# Side-chain replacements in an antibody against a mussel protein

The target was the Rho termination factor N-terminal domain-containing protein of Mytilus galloprovincialis, possibly a single domain of it: MAFDAGKFLKTPDLESFDNLKKEELVLLAKHLKLDFKVSMRKQIIKNLVIDKLVDAEILGEEALELKVENVDAFKLKQLELEHELKIKRTGNEGKVGDGENKRKRR

The starting binder was an antibody Fv with these heavy and light chains: VH: QVQLVQSGAEVKKPGASVKVSCETSGYIFTKSAISWVRQAPGHGLEWMGWIIPKLGITNYAQKLQGRVTMTTDTSTSTAYMELRSLRSDDTAVYYCARESKRTGSMEYWGQGTLVTVSS VL: DIQMTQSPSSVSASVGDRVTITCRASQGVSNNLAWFQHKPGKAPKLLIYAASKLQSGVPSRFSGSGSGTDFTLTISSLQPEDFATYYCQQLYSEPETFGQGTRLEIK

Predicted complex (target, then binder):
């Protein structure tokens, strides 16, 4: 089933947009005639598309919350979440939860 | 009270062009696509294509590709359909319609514009 | 292109009758189907969208059913103002084709 960029833009849906694969975002970006390189990371292309679609009133301003301005920082945050889910954090060995009381309570 | 008001009837000779206007009101023009549909005498409805205002992105019926141009003017909330190299079988009533942004269905229609192509 | 075939081509019925019109797509279109009423000298009027959903302002005697390739428009109790030609349209892929129409005559 091929992605139809024109049909998406005609009847847009924020959830569907958030779930697009990189190749689908590239098709959208080409269709929108954006200045980009296919070699860019998915999130960089997504940010460009979000800006265009909000400016063109295709998506509402809530779509701006899907932007990530620093792709490397986004990736680091994702890795940090995966780490917390899999293992005890370093503090578990000392049982000193102190230095992280600014931290979110669990 | 969404309204789509189209330009008046036209009589054209084969080989000429026609440009039909569709002036909209009662909604935010840039929020919805505009579709164009025609009906030749004694025939059913024929989809011609659509345009997304502001972006100017279009999709045309393949049989009309190369002869049709759809445009918009957001400052006047008006859509246009131009059909070139007219033939007698282009004689039809031409409709514009506003699509639902959510479903793509043609919810509101203009009154139609008769274009007659004859020698 | 996806062909949309309506049947019957025409039907005559009396006020109060139940009328059923069918539409068949040459390929699956999921629920991407609309029904229109078209009277001479007037613009088409959307009756049903998404195969089965009633458009705002359309009388509840109109209903739609089906998905995939086989669709039905039903008028549960025909009224004099329902004399018209009815069209289905698929919205799944371009060109967004219409059926050839069904002419409903009121006796």
């Amino acid at each position: 089933m091929a992605f139809d960029a024109g049909k998406f833009l005609k009847t847009p849906d924020l959830e569907s947009f958030d779930n697009l694969k990189k190749e689908e975002l590239v098709l959208l970006a080409k269709h929108l005639k954006l200045d980009f390189k296919v070699s860019m990371r998915k999130q960089i292309i997504k940010n460009l598309v979000i800006d265009k679609l909000v400016d063109a009133e295709i998506l509402g301003e809530e779509a701006l919350e899907l932007k990530v301005e620093n792709v490397d920082a986004f990736k680091l945050k994702q890795l940090e979440l995966e780490h917390e889910l899999k293992i005890k954090r370093t503090g578990n060995e000392g049982k000193v939860g102190d230095g992280e009381n600014k931290r979110k309570r669990r | 009270q969404v309204q789509l008001v189209q330009s008046g009837a036209e009589v054209k000779k084969p080989g000429a062009s026609v440009k039909v206007s569709c002036e909209t009101s009662g909604y935010i023009f840039t929020k919805s696509a505009i579709s164009w549909v025609r009906q030749a005498p004694g025939h059913g409805l024929e989809w011609m294509g659509w345009i997304i205002p502001k972006l100017g992105i279009t999709n045309y019926a393949q049989k009309l590709q190369g002869r049709v141009t759809m445009t918009t003017d957001t400052s006047t909330s008006t859509a246009y359909m131009e059909l070139r190299s007219l033939r007698s079988d282009d004689t039809a009533v031409y409709y514009c319609a506003r699509e639902s942004k959510r479903t793509g269905s043609m919810e509101y229609w203009g009154q139609g514009t008769l274009v007659t192509v004859s020698s | 292109d996806i062909q949309m075939t309506q049947s019957p081509s025409s039907v005559s019925a009396s006020v109060g009758d139940r009328v059923t019109i069918t539409c068949r797509a040459s390929q699956g279109v999921s629920n991407n189907l609309a029904w229109f009423q078209h009277k001479p000298g007037k613009a088409p009027k959307l009756l049903i969208y998404a195969a089965s959903k009633l458009q705002s302002g359309v009388p509840s005697r109109f209903s739609g059913s089906g998905s995939g390739t086989d669709f039905t428009l039903t008028i549960s109790s025909l009224q004099p103002e329902d004399f018209a030609t009815y069209y289905c349209q698929q919205l799944y892929s371009e060109p967004e084709t219409f059926g050839q129409g069904t002419r409903l005559e009121i006796k």

The target site comprised helical residues G6, K7, L9, K10, H31, L32, K52, L53, D55 and A56, and loop residues M1, T11, P12, E57 and I58.

All structures and effects on binding came from computational prediction, not measurement. Numbering runs sequentially along each chain, with antibody residues marked heavy or light. Each design was built from and compared with the best so far, called the reference.

## Design 1: heavy A33D and heavy T103L

Heavy A33D in CDR-H1 with heavy T103L in CDR-H3 was predicted to reduce affinity relative to the starting antibody. One replacement added a negative charge and the other a greasy side chain. Neither antibody could be placed reliably on the target, so contacts offered no explanation.

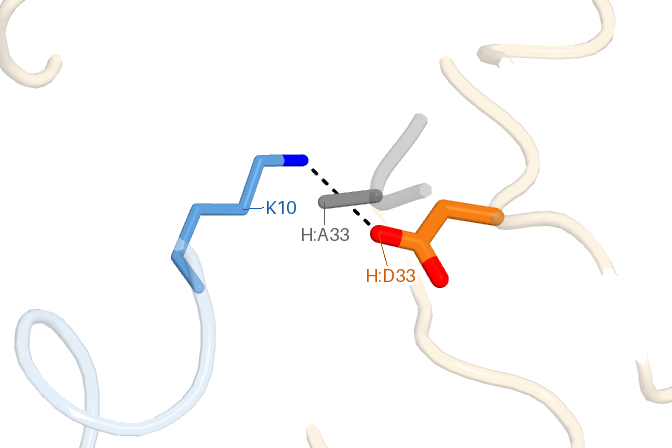
Heavy A33D is shown with target K10, with the old side chain gray, the new one orange and target residues blue. Each close-up shows one of several predicted models, with close polar atoms joined by dashes; the discussion ignores those that don't recur across predictions.

## Design 2: heavy A33Q and light Y92W

Carrying heavy A33Q and light Y92W, the antibody was expected to bind less readily. Glutamine lengthened a small side chain and tryptophan enlarged an aromatic one in CDR-L3, but the binding geometry remained uncertain. Both were dropped.

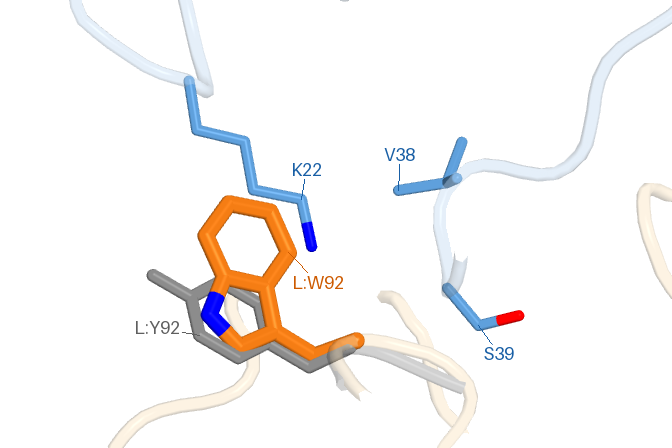
Light Y92W is shown with target K22, V38 and S39, with the old binder laid onto the new pose.

## Design 3: heavy A33Y and heavy W50I

With heavy A33Y and heavy W50I, the complex was predicted to form less readily. The pair added a ring to CDR-H1 and removed one from CDR-H2, again without a dependable pose. Every replacement of heavy A33 so far had come with a partner, so that position could not be blamed alone.

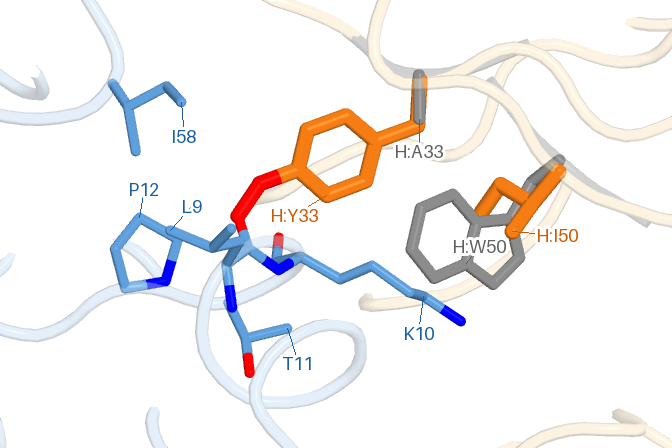
Heavy A33Y and heavy W50I are shown with target L9, K10, T11, P12 and I58, with the old binder laid onto the new pose.

## Design 4: light Y92D

Light Y92D was predicted to leave affinity about unchanged. The aspartate grazed target K7, whereas the tyrosine had had no trustworthy placement. Opposite charges attract, but no salt bridge appeared, and the starting antibody remained the reference.

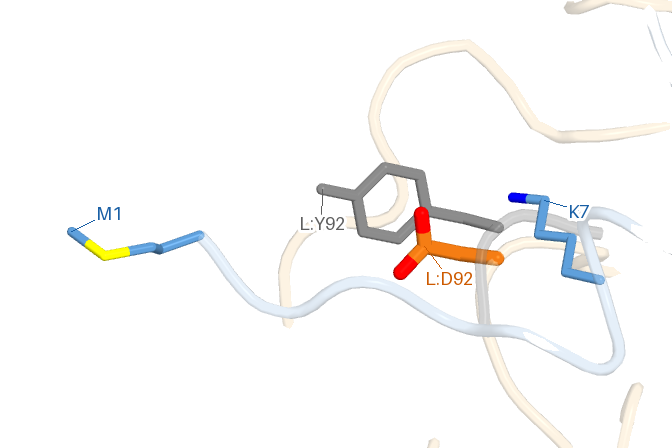
Light Y92D is shown with target M1 and K7.

## Design 5: heavy I52L and heavy K101I

Given heavy I52L and heavy K101I, the antibody was expected to bind less readily. The first moved a branch point in CDR-H2, and the second removed a positive charge from CDR-H3. With no settled pose before or after, the cause was unclear, and neither was kept.

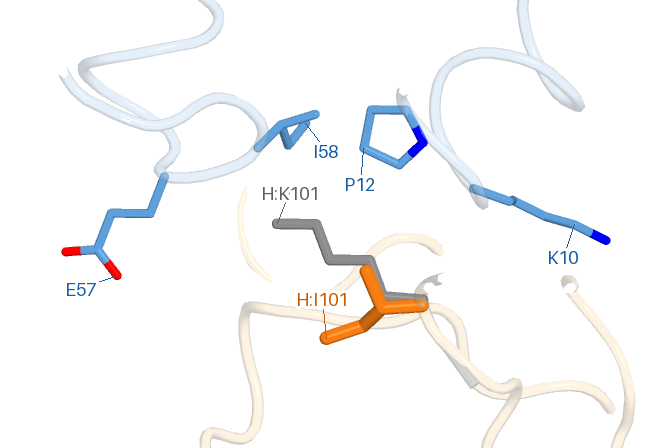
Heavy K101I is shown with target K10, P12, E57 and I58.

## Design 6: heavy T30S and light N32E

With heavy T30S and light N32E, the complex was predicted to form more readily. A defined pose emerged. Heavy S30 in CDR-H1 lay against target E57 and hydrogen-bonded to it, while light E32 in CDR-L1 formed a salt bridge with target K7, which neutral asparagine could not do. These polar anchors may together have fixed the orientation. This design became the reference.

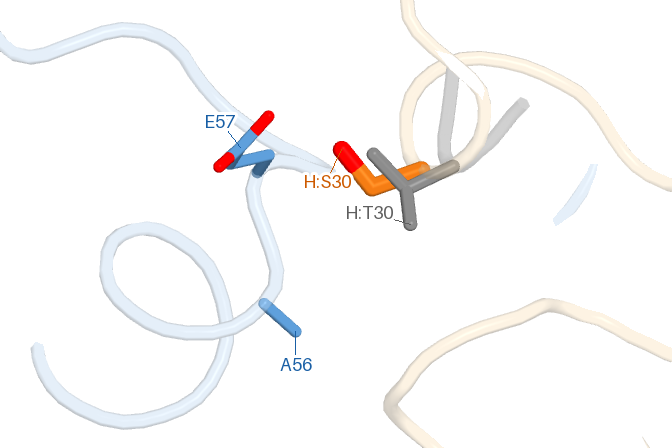
Heavy T30S is shown with target A56 and E57.

## Design 7: heavy S30T and heavy K31R

Heavy S30T with heavy K31R was predicted to roughly preserve affinity. Threonine retained the hydroxyl and its hydrogen bond to target E57 but lost serine's packing there. Arginine, like lysine, only brushed that glutamate. Heavy L55 also lost contact with target L9. The reference stayed.

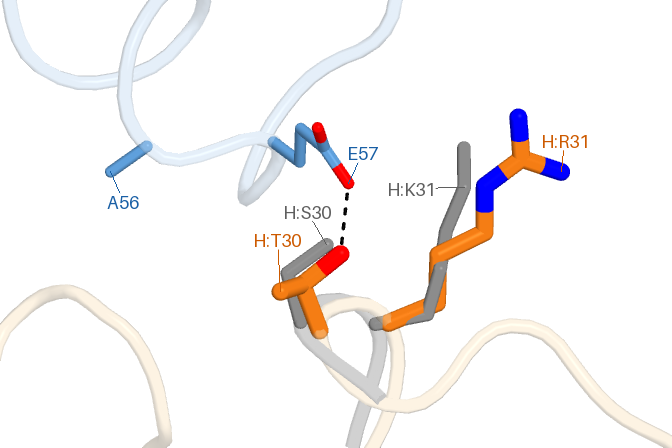
Heavy S30T and heavy K31R are shown with target A56 and E57.

## Design 8: heavy K101R

Carrying heavy K101R, the antibody was expected to bind more readily. Lysine had rested against target P12 and hydrogen-bonded to the backbone of target E57 and I58. Arginine kept the P12 contact and the I58 bond but lost the bond to E57, so the contacts did not explain the gain. Its broad, flat guanidinium group may simply have fitted better. This design became the reference.

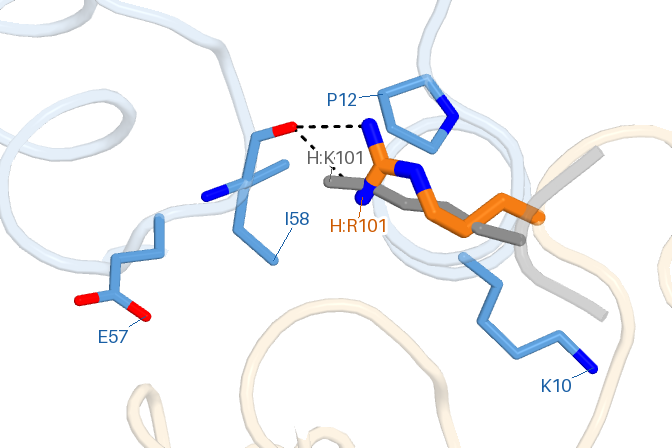
Heavy K101R is shown with target K10, P12, E57 and I58.

## Design 9: heavy K31E and light E32F

With heavy K31E and light E32F, the complex was predicted to form far less readily, and the pose became uncertain. Phenylalanine could not reproduce the salt bridge from light E32 to target K7, and heavy E31 put a negative charge where lysine had skimmed acidic target E57. Either could have done the damage, and both were discarded.

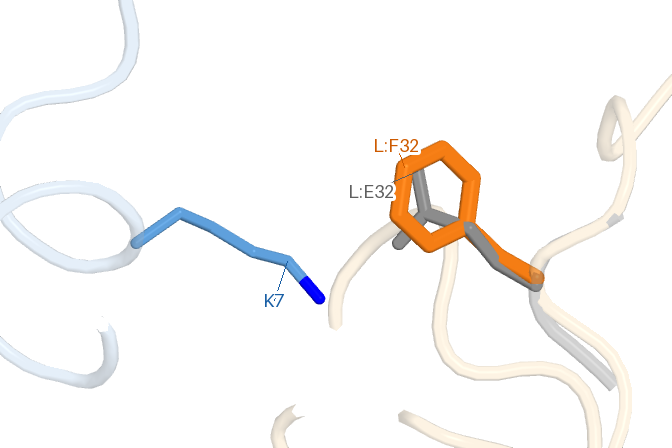
Light E32F is shown with target K7.

## Design 10: heavy L55Y and heavy R101Y

Heavy L55Y with heavy R101Y was predicted to reduce affinity sharply. Heavy L55 in CDR-H2 had nestled among target L9, L32, K52, A56 and I58, a largely hydrophobic patch, while heavy R101 had engaged target P12 and the I58 backbone. With both tyrosines, no reliable pose survived. Rigid rings may have fitted poorly at either place, and the reference stood.

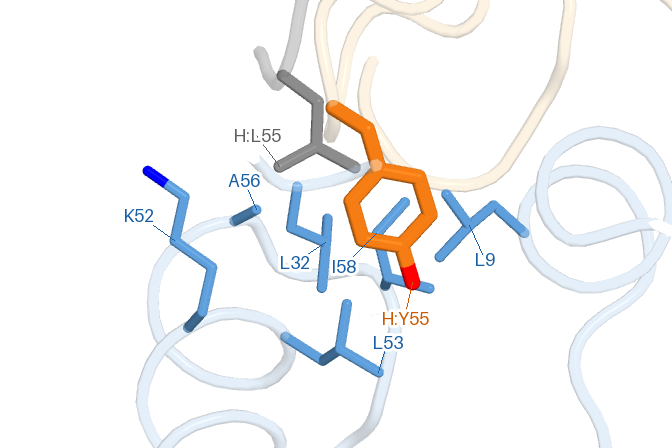
Heavy L55Y is shown with target L9, L32, K52, L53, A56 and I58, with the variant laid onto the earlier design's pose.

## Design 11: heavy S30T

Given heavy S30T alone, the antibody was expected to bind less readily. Both residues lay against target E57 and hydrogen-bonded to it, so the contacts did not account for the loss. Serine was kept, though the neutral result of design 7 suggested that the cost of threonine's extra methyl group depended on its surroundings.

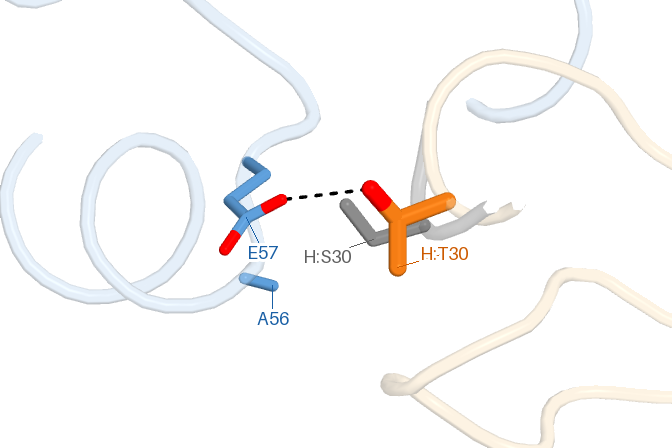
Heavy S30T is shown with target A56 and E57.

## Design 12: heavy L55M and heavy R101Y

With heavy L55M and heavy R101Y, the complex was predicted to form far less readily. The model could no longer place the antibody, leaving no counterpart to leucine's hydrophobic contacts or arginine's backbone bond. Flexible, nonpolar methionine is a mild substitute for leucine, so suspicion fell on the tyrosine shared with design 10. Neither replacement was retained.

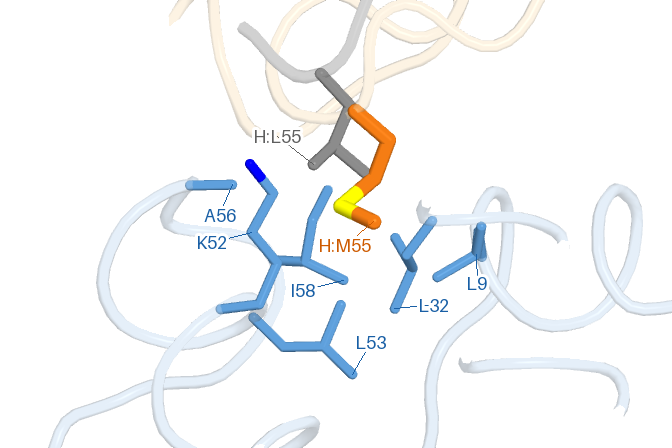
Heavy L55M is shown with target L9, L32, K52, L53, A56 and I58, with the variant laid onto the earlier design's pose.

## Design 13: heavy R102K and light E94D

Heavy R102K with light E94D was predicted to enhance affinity. Heavy position 102 in CDR-H3 made only glancing contact with target T11, before and after. Light E94 in CDR-L3 had sat close to target D4, a like charge, whereas the shorter aspartate made no persistent contact. Relief of that repulsion was a plausible cause, though the replacements were not separated. This design became the reference.

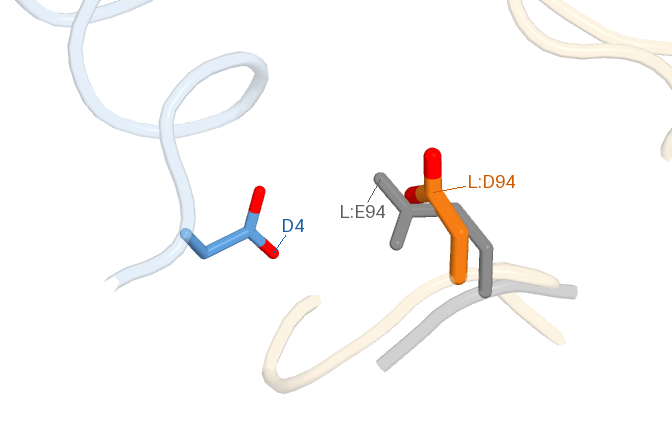
Light E94D is shown with target D4.

## Design 14: heavy I57F and heavy R101Y

Carrying heavy I57F and heavy R101Y, the antibody was expected to bind much less readily. Heavy I57 in CDR-H2 had leaned on target H31 and L32, and heavy R101 on target P12, but the variant had no dependable pose and was dropped. Heavy R101Y had now accompanied large losses with different partners, which implicated it without isolating it.

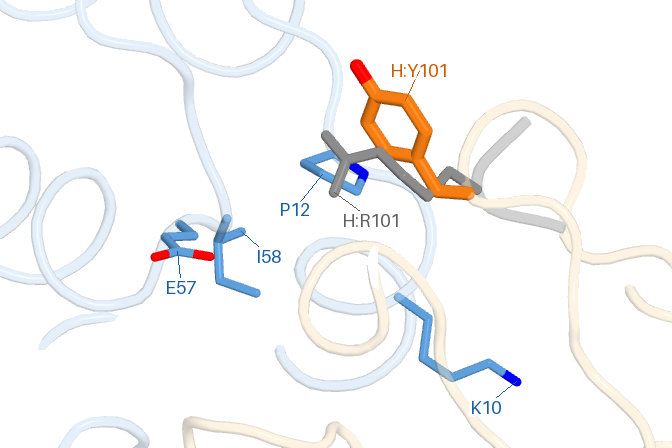
Heavy R101Y is shown with target K10, P12, E57 and I58.

## Design 15: heavy K31R

With heavy K31R alone, the complex was predicted to form about as readily. As in design 7, both basic side chains only just reached target E57. The position appeared peripheral enough to accept either, and the reference kept lysine.

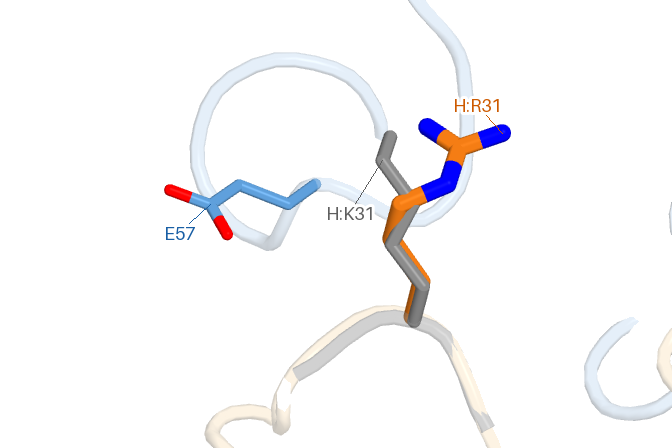
Heavy K31R is shown with target E57.

## Design 16: heavy E99L and heavy T103S

Heavy E99L with heavy T103S, both in CDR-H3, was predicted to enhance affinity. Glutamate had lain against target K10 and formed a salt bridge with it. Leucine kept only the packing, and light D94 gained a salt bridge to that lysine. Heavy S103, like threonine, merely grazed target T11. Elsewhere, heavy I52 gained contact with target I58 as heavy L55 lost it, and heavy A33 lost contact with target K10.

Lysine has a hydrocarbon stem and a charged tip, so leucine may have suited the stem while the light chain satisfied the charge. The serine's share was unknown. This design became the reference.

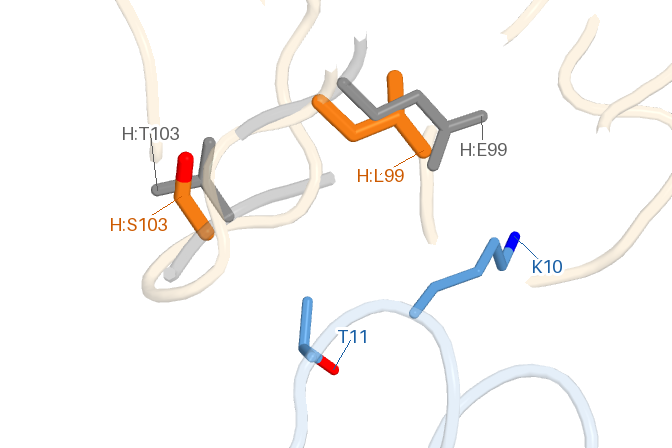
Heavy E99L and heavy T103S are shown with target K10 and T11.

## Design 17: heavy L55F

Given heavy L55F, the antibody was expected to bind far less readily. Leucine had fitted among target L9, L32, K52 and A56, whereas phenylalanine left the pose unresolved. Since both are hydrophobic, size or shape was the likely problem. The tyrosine here in design 10 may therefore have been harmful too. Leucine was retained.

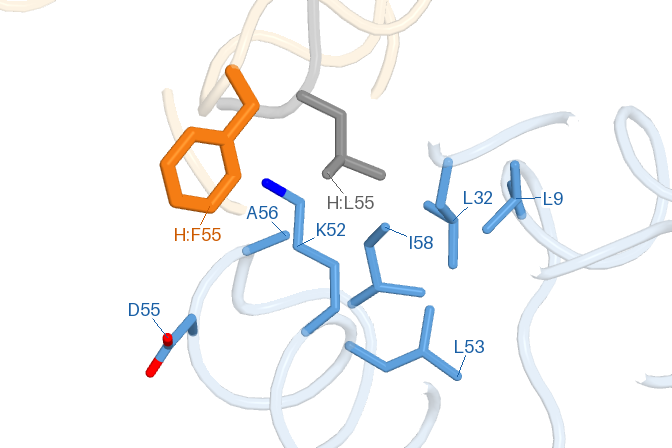
Heavy L55F is shown with target L9, L32, K52, L53, D55, A56 and I58.

## What the target wants from a binder

Design 16 was the best overall, with a confidently modelled interface and predicted binding far better than at the start. It carried heavy T30S, E99L, K101R, R102K and T103S, and light N32E and E94D.

Its sequence was: VH: QVQLVQSGAEVKKPGASVKVSCETSGYIFSKSAISWVRQAPGHGLEWMGWIIPKLGITNYAQKLQGRVTMTTDTSTSTAYMELRSLRSDDTAVYYCARLSRKSGSMEYWGQGTLVTVSS VL: DIQMTQSPSSVSASVGDRVTITCRASQGVSNELAWFQHKPGKAPKLLIYAASKLQSGVPSRFSGSGSGTDFTLTISSLQPEDFATYYCQQLYSDPETFGQGTRLEIK

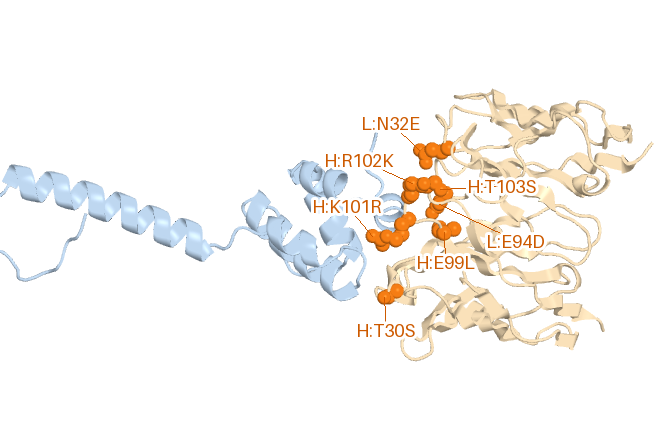
The whole final complex is shown with the target pale blue, the binder pale orange and side chains that differ from the start as orange spheres.

The predictions favored acidic light-chain partners for the target's lysines: light E32 for K7, and light D94 and E96 for K10. Heavy W50, I52 and L99 gave target K10 nonpolar company, while light Y92 lay against target M1 and made a backbone hydrogen bond to target K7.

The hydrophobic patch around target L9, L32 and I58 was served by aliphatic heavy I52, L55 and I57. Along its edge, the predictions favored a small hydroxyl at heavy 30 for target E57, and arginine at heavy 101 for target P12 and the I58 backbone. Heavy K54 bonded to the backbone of target D55, though it was never varied, and heavy 31 accepted lysine or arginine.

The clearest thing to avoid was phenylalanine at heavy 55. Less certainly, because the evidence came from paired replacements, the predictions argued against tyrosine at heavy 101, losing the acid at light 32, and placing acids close to target D4 or E57.